# Changing a nanobody against a WGR domain-containing protein

The target is a WGR domain-containing protein from Candidatus Bandiella numerosa, possibly just one domain of it. The site spans several strands and neighbouring loops, mixing hydrophobic and charged side chains.

Target sequence: MTNSLKYKAKYSSALPVIQSHLWKRYYFESKDRYYIVILQQDLFHEWSIIKCYGGKDNKLGNLIIQSCDSYDEAINEIEEIKKTRKAHKYVLKYRK

Starting nanobody: QVQLVESGGGSVQAGGSLRLSCAASGSNYKILEMGWFRQAPGKEREGVAALTPENGPAYYANSVKGRFTVSLDNAKNTVYLQMNSLKPEDTALYYCAALVIEFDDTGDELTFLYWGQGTQVTVSA

Modelled complex:
């Protein structure tokens, strides 16, 4: 045990190309709650899924960031999220 | 709005250590990721290290492998870069970067990339 922070390390010789045309945003809501899913590249241009959710009166809510090994894996995960949100009575409001 | 304030730069001999700090201030945002980039004279800015809050992955340039450690104090919105075994090739202006999310009045999210002004690190042979 060498420190209190438990971050997995990844090393890179060059950043991947930014592909902003592939970034996605999905806005889900239920009666009193929201669930926003953002697919974008992070500071090292790796794919990540950002999940922002909470009650509609709570702007900053909860945040989960999920790293993805590839765009295809991220899209597959987003399809699973769509199924889960529908099962929990969320309706996709719009996609950007 | 978010402001980033770096500190901890300076001059050191090769083999030495420095610790950079960068504090994010402001309101109504959440940190998605914070990290460090550097730019040496005549070179393009390059990524050095970055991480996400709460057990997300940490990313490093291969050139700093085993020598630099990035860490983040979520309570203080402060990212650190511990630089050990410094080399003259590490000489550069080091910039803090923060990727944040903010919500506008309509409930739409906006993501922003903020940069600090930079702090100089100079490593002499």
């Amino acid at each position: 045990m060498t420190n209190s922070l438990k971050y997995k390390a990844k090393y890179s010789s060059a950043l991947p190309v930014i592909q902003s045309h592939l970034w996605k945003r999905y806005y889900f809501e239920s009666k009193d709650r929201y669930y926003i899913v953002i697919l974008q590249q992070d500071l090292f241009h790796e794919w990540s899924i950002i999940k922002c959710y909470g009650g509609k009166d709570n702007k900053l809510g909860n945040l989960i960031i999920q790293s993805c090994d590839s765009y295809d894996e991220a899209i597959n995960e987003i399809e699973e999220i769509k199924k889960t949100r529908k099962a929990h009575k969320y309706v996709l409001k719009y996609r950007k | 709005q978010v402001q980033l304030v770096e500190s901890g730069g300076g001059s050191v001999q090769a083999g030495g250590s420095l610790r950079l700090s960068c504090a994010a201030s402001g309101s109504n945002y959440k940190i998605l990721e914070m990290g460090w980039f550097r730019q040496a004279p005549g070179k393009e800015r390059e990524g050095v290290a970055a991480l996400t809050p709460e057990n997300g992955p940490a990313y490093y340039a291969n050139s700093v492998k085993g020598r630099f450690t990035v860490s983040l104090d979520n309570a203080k919105n402060t990212v650190y870069l511990q630089m050990n075994s410094l080399k003259p090739e590490d000489t550069a202006l080091y910039y803090c970067a923060a990727l944040v999310i903010e919500f506008d009045d309509t409930g739409d999210e906006l993501t922003f990339l903020y940069w600090g002004q930079g702090t100089q690190v100079t490593v002499s042979a």

All structures and binding outcomes here come from computation, and none has been measured. Numbering is sequential along each chain, not by an antibody scheme. Residues belong to the binder unless marked as the target's. Each step modifies the incumbent, the best design so far.

## Step 1

Is K to Y at position 30 an upgrade or a downgrade for binding?

Result: A large predicted downgrade; the starting design stays.

In CDR1, K30 lies against target L60 and L63 and hydrogen-bonds to the backbone of target G61. The variant has no reliable pose, perhaps because a rigid ring cannot reproduce lysine's flexible reach to that backbone.

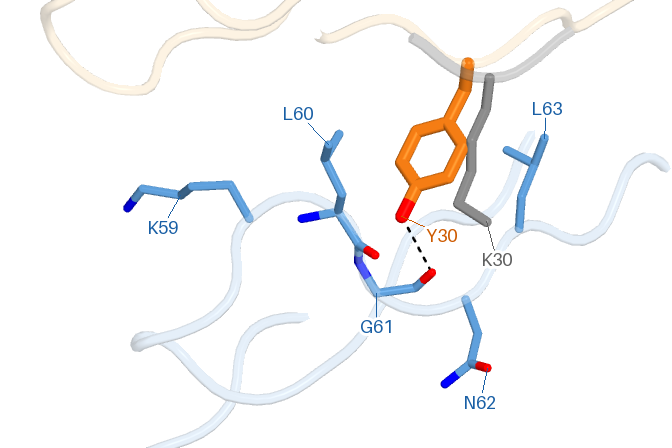
K to Y at position 30 near target L60, G61 and L63, with the old side chain gray, the new one orange and target residues blue. Dashes in these pictures mark polar contacts in a single prediction; a bond that most other predictions lack is treated as absent in the text.

## Step 2

What is the expected outcome of Y to W at position 29, G to A at 56 and F to Y at 103?

Result: Probably much diminished binding; the incumbent stays.

F103 rests on target K59 and L60, while Y29 and G56 only graze the target. The variant cannot be placed confidently, so contacts do not reveal which enlargement matters.

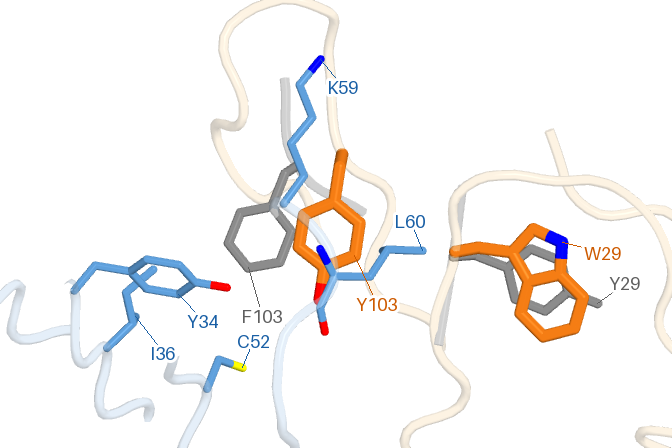
F to Y at position 103 and Y to W at 29, overlaid on the earlier pose near target K59 and L60.

## Step 3

What happens to binding with K to E at position 30, L to R at 51 and N to Q at 55?

Result: Predicted binding deteriorates sharply; nothing is kept.

No dependable pose emerges. Glutamate cannot donate K30's hydrogen bond to target G61, and arginine puts charge where L51 meets target Y7. Either could hurt, while N55 has little contact to lose.

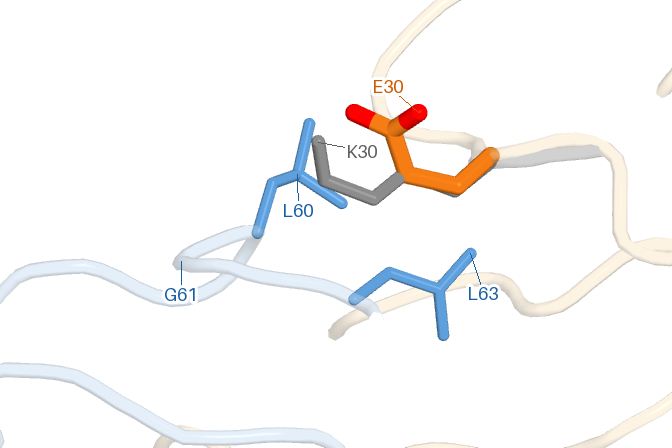
K to E at position 30, overlaid on the earlier pose near target L60, G61 and L63.

## Step 4

Is a variant with K to T at position 30, L to F at 51, N to K at 55 and F to Y at 103 going to bind worse?

Result: Yes, far worse in the prediction; the incumbent stays.

Threonine is probably too short to reach target G61 as K30 does. With four changes and an uncertain pose, however, the cause remains open.

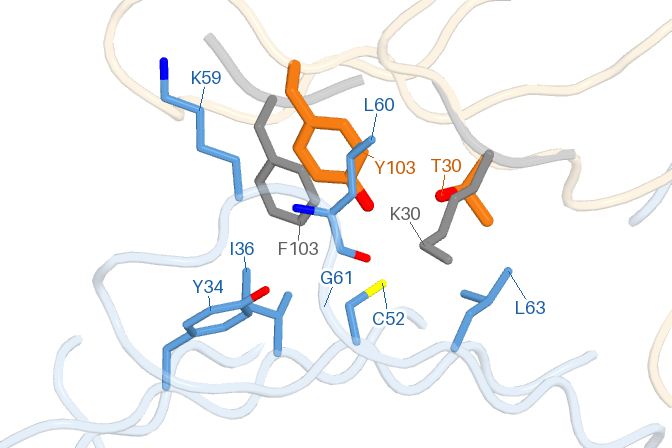
K to T at position 30 and F to Y at 103, overlaid on the earlier pose near target K59, L60 and G61.

## Step 5

Does L to S at position 32 bring stronger binding than the incumbent's?

Result: No, predicted binding weakens greatly; the change is dropped.

L32 sits in a hydrophobic patch formed by target I50, L63 and I65. Small, polar serine would cover this patch poorly, which may explain why no convincing pose is found.

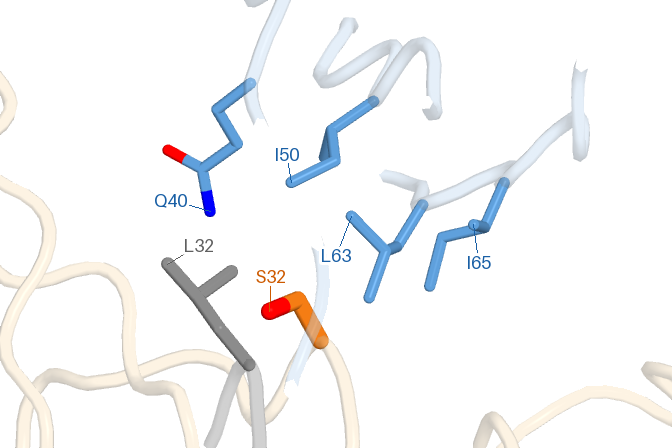
L to S at position 32 beside target I50, L63 and I65.

## Step 6

Is combining A to L at position 58, Y to F at 59, L to Y at 99 and E to Q at 109 an upgrade or a downgrade?

Result: A large computed downgrade; nothing carries forward.

Position 58 keeps its backbone hydrogen bond with target K10 but loses the one with target K8. F59 retains target F44 while leaving target K10 and E46. Neutral Q109 replaces a salt bridge to target R25 with a backbone hydrogen bond. These losses apparently outweigh Y99's added contact with target D42.

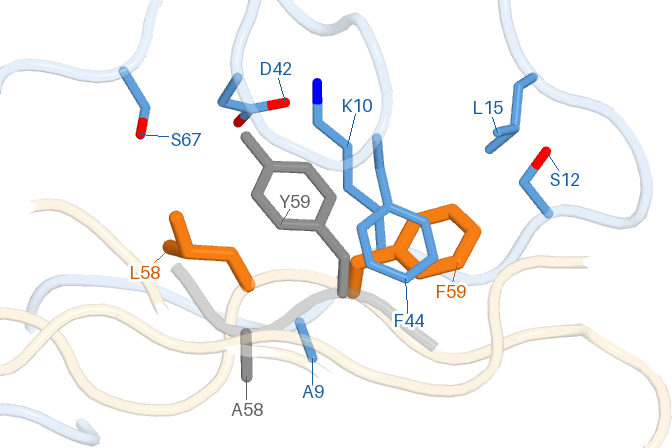
Y to F at position 59 and A to L at 58 near target K10, S12 and F44.

## Step 7

What outcome is expected from Y to F at position 29, L to F at 32 and A to Q at 97?

Result: Probably much weaker binding; the incumbent stays.

Little A97 touches target L43, so glutamine may crowd that spot. F32 also adds bulk by target I50 and I65. Without a trustworthy pose, neither explanation can be confirmed.

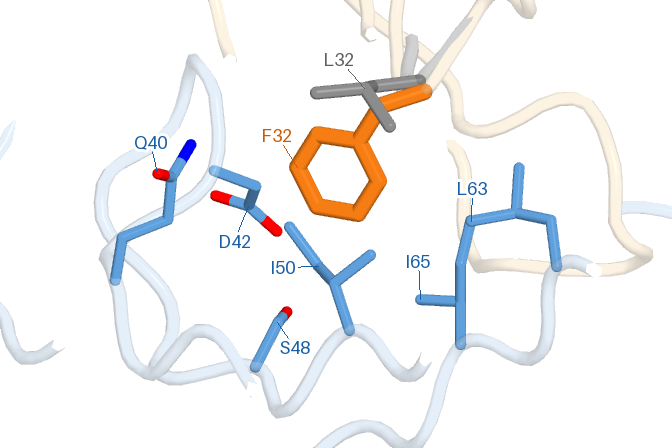
L to F at position 32 near target I50, L63 and I65.

## Step 8

How does binding respond to A to S at position 58, L to W at 99, G to S at 107 and T to S at 111?

Result: Modelled binding deteriorates; the changes are dropped.

The pose shifts. Bulky W99 reaches target W23 and D42, and S111 hydrogen-bonds to target Q40, but position 58 loses its backbone bonds with target K8 and K10. Gains in CDR3 seem not to repay a loosened CDR2.

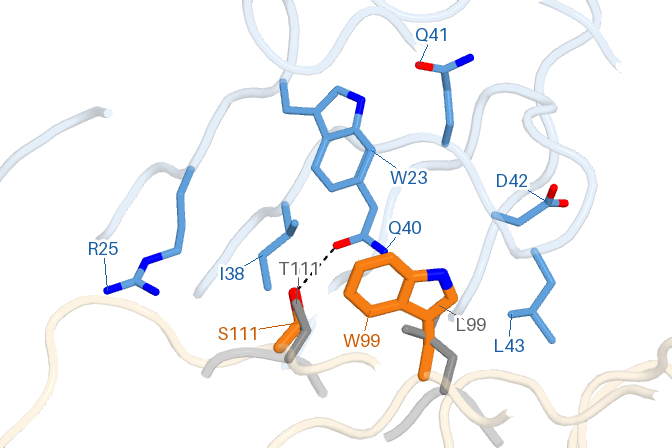
L to W at position 99 and T to S at 111 near target W23, Q40, D42 and L43.

## Step 9

Will E to I at position 54, A to D at 58, Y to I at 59 and D to M at 108 make binding worse?

Result: Yes, far worse by prediction; the incumbent stays.

The variant finds no assured pose. Plausible causes include removing Y59's ring from target K10, F44 and E46, and adding charge where A58 pairs with the target backbone.

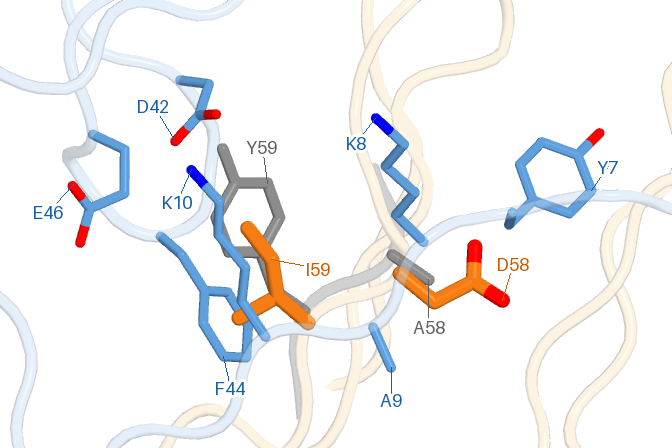
Y to I at position 59 and A to D at 58, overlaid on the earlier pose near target K10, F44 and E46.

## Step 10

Do K to Y at position 30, E to Q at 33, A to E at 58 and L to I at 99 strengthen binding?

Result: No, computed binding weakens; nothing is kept.

Q33 gains a hydrogen bond to target D42, which I99 also touches. Y30 still covers target L60 and L63 but lacks the bond to target G61, and E58 loses backbone pairing with target K8. The lost bonds may tip the balance.

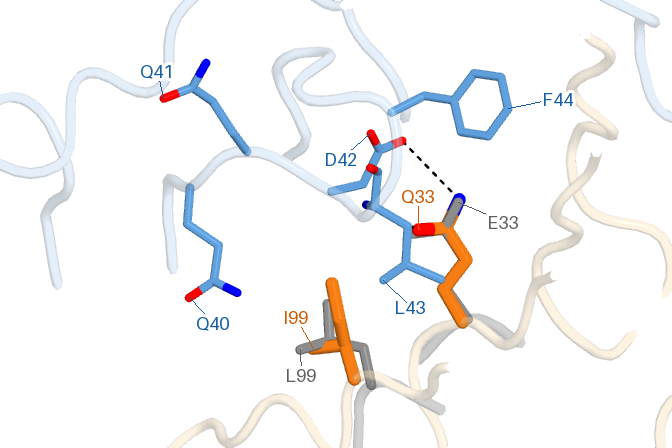
E to Q at position 33 and L to I at 99 beside target D42 and L43.

## Step 11

Are L to F at position 32, E to Q at 33, L to H at 99 and D to L at 108 together an upgrade or a downgrade?

Result: Neither; a predicted sideways move, so the incumbent stays.

F32 keeps target I50 and I65 but loses target L63, while Q33 bonds to target D42 and H99 lies against it. Gains and losses may cancel. Phenylalanine at 32 is evidently tolerable in this company.

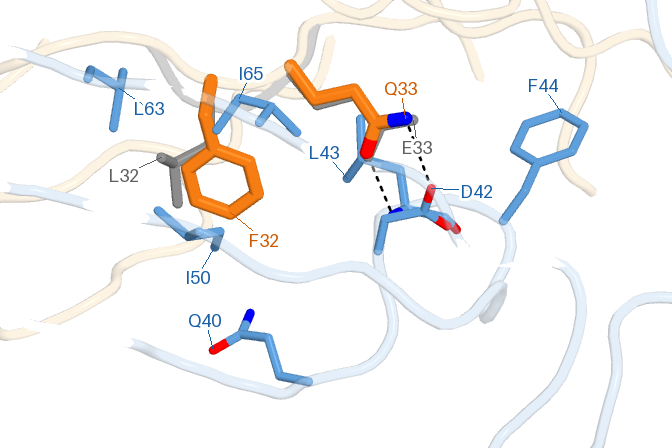
E to Q at position 33 and L to F at 32 near target D42, I50 and I65.

## Step 12

What is the expected outcome of E to Q at position 33 alone?

Result: Probably improved binding; this variant becomes the incumbent.

E33 holds a negative charge close to the equally negative target D42. Glutamine, similar in size but neutral, hydrogen-bonds to that aspartate while preserving the packing and the bond to target L43's backbone. Turning repulsion into a hydrogen bond likely explains the gain, which companion changes apparently mask in steps 10 and 11.

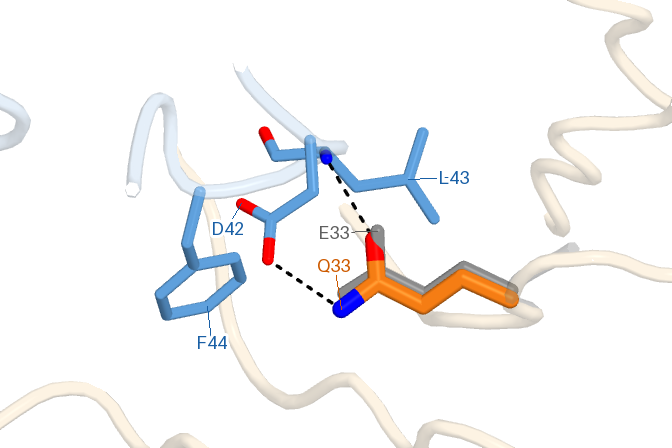
E to Q at position 33 beside target D42, L43 and F44.

## Step 13

What happens to binding with N to F at position 28, Q to G at 33, A to G at 58 and L to A at 113?

Result: Predicted binding deteriorates greatly; the Q33 incumbent stays.

G33 has no side chain to bond with target D42 and L43, and G58 may make the paired backbone too flexible. Both are inferences, since the pose is unresolved.

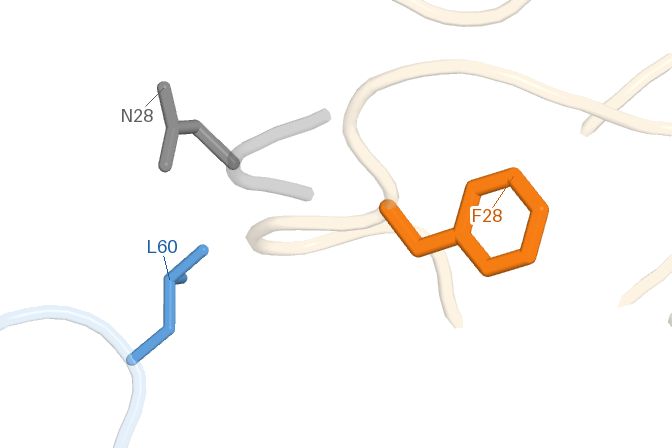
N to F at position 28, overlaid on the earlier pose beside target L60.

## Step 14

Is the variant with Y to R at position 59 going to bind worse?

Result: Yes, worse in the model; tyrosine stays.

Y59 spans target K10, F44 and E46, whereas arginine keeps only target F44. The bond from Q33 to target D42 also disappears. A neutral ring probably suits this spot better than a flexible positive chain beside target K10.

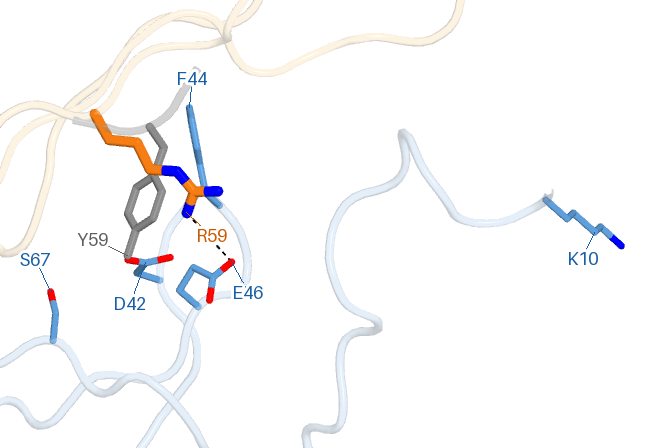
Y to R at position 59 near target K10, F44 and E46.

## Step 15

Does T to V at position 52 give stronger binding than the incumbent's?

Result: No, predicted binding is far weaker; threonine stays.

T52 leans on target I65. Valine is nearly the same shape, yet yields no credible pose. The contacts do not explain this, though threonine's hydroxyl might support CDR2's conformation.

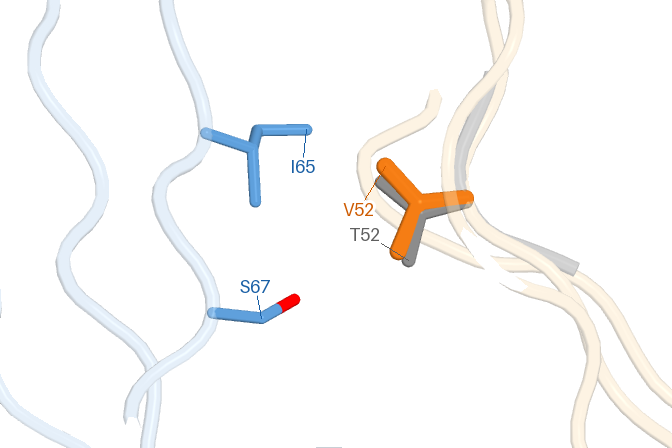
T to V at position 52, overlaid on the earlier pose near target I65 and S67.

## Step 16

Is combining F to L at position 103, D to R at 104, T to I at 106 and D to G at 108 an upgrade or a downgrade?

Result: A predicted upgrade; all four join Q33 in the incumbent.

L103 trades target C52 for target Y34, I106 reaches target Y27, and G108's backbone bonds to target R25. R104 makes no lasting contact. Salt bridges from D108 to target K96 and from E109 to target R25 vanish, while I101 and L110 gain packing. CDR3 may benefit from added hydrophobic contact, but no single change can be credited.

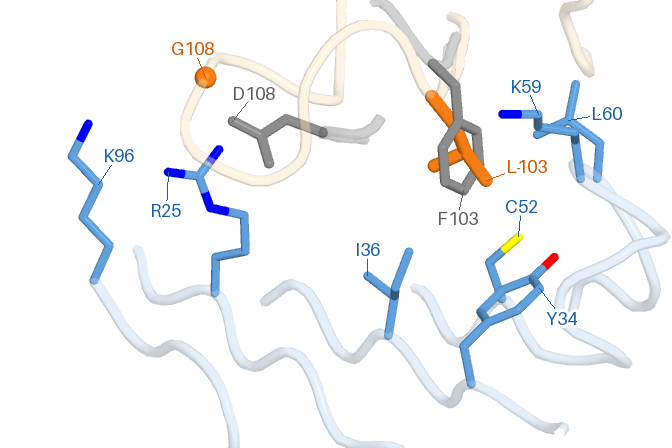
F to L at position 103 and D to G at 108 near target R25, Y34, L60 and K96.

## Step 17

What outcome is expected from L to V at position 32, E to I at 109 and L to H at 110?

Result: Probably improved binding; all three enter the incumbent.

E109 now only brushes target R25. I109 bonds to it through the backbone and nestles against target Y34, I36, C52 and L60, a largely nonpolar surface suited to isoleucine. V32 keeps target I50 and I65, and I101 picks up target L60 and L63. H110 retains target R25 but loses target I38, and L103 and I106 shed contacts. The new hydrophobic cluster plausibly helps, although the changes are not tested separately.

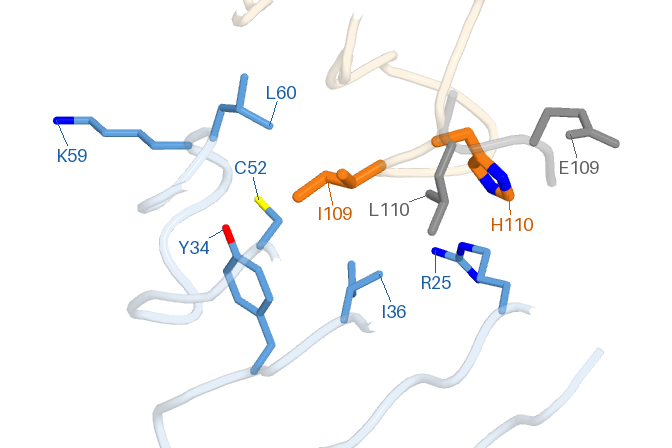
E to I at position 109 and L to H at 110 near target R25, Y34 and I36, with the old binder overlaid on the new pose.

## Step 18

What happens to binding with E to A at position 54, A to I at 58 and I to L at 109?

Result: Predicted binding stays about level; the incumbent remains.

L109 reproduces isoleucine's contacts, suggesting that either hydrophobic shape fits. I58 gains packing against target Y7 but loses the backbone bond with target K8, while A54 gives up only a marginal contact.

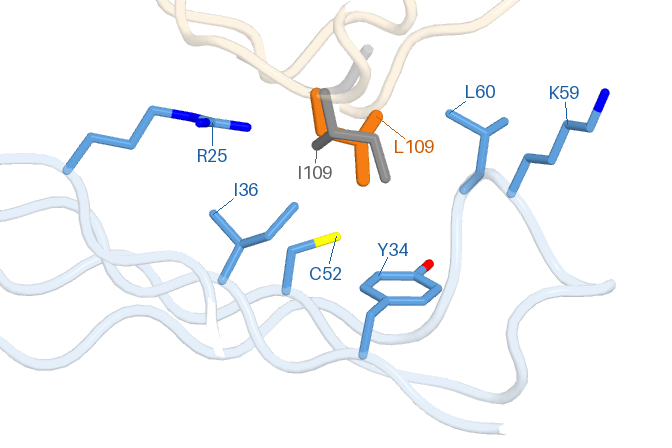
I to L at position 109 among target Y34, I36, C52 and L60.

## What this target wants from a binder

The best design comes from step 17 and is predicted to bind far better than the start, with a confidently modelled interface. It carries V32, Q33, L103, R104, I106, G108, I109 and H110.

Final sequence: QVQLVESGGGSVQAGGSLRLSCAASGSNYKIVQMGWFRQAPGKEREGVAALTPENGPAYYANSVKGRFTVSLDNAKNTVYLQMNSLKPEDTALYYCAALVIELRDIGGIHTFLYWGQGTQVTVSA

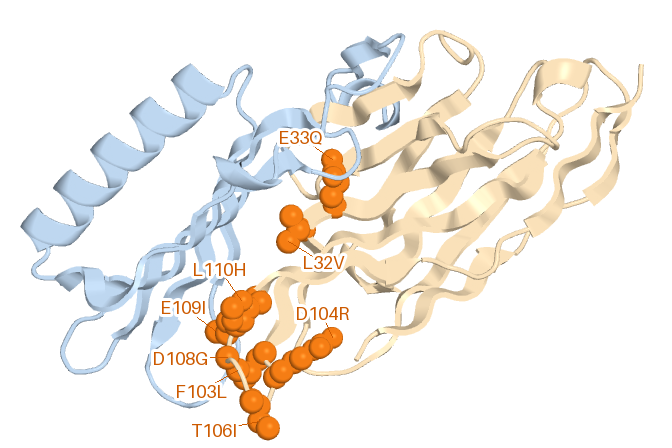
The final complex, with the target pale blue, the binder pale orange and side chains that differ from the start as orange spheres.

The predictions favor a neutral hydrogen-bonding side chain at position 33, facing target D42; glutamine there is the only gain isolated by a single change. They also favor hydrophobic cover: position 32 over target I50 and I65, I101 by target C52, L60 and L63, and isoleucine or leucine at 109 against target Y34 and I36. F37, A50, A97 and L99 surround target L43.

The favored designs keep A58, Y60 and N62 paired with the backbone of target K8, K10 and S12. They also retain lysine at 30 reaching target G61, threonine at 52 on target I65, and tyrosine at 59 across target K10, F44 and E46.

The predictions argue against an acid at 33, serine at 32, tyrosine at 30, arginine at 59 and even the conservative valine at 52. No combination that alters A58 comes out ahead, so they favor preserving the CDR2 backbone pairing while reshaping CDR3.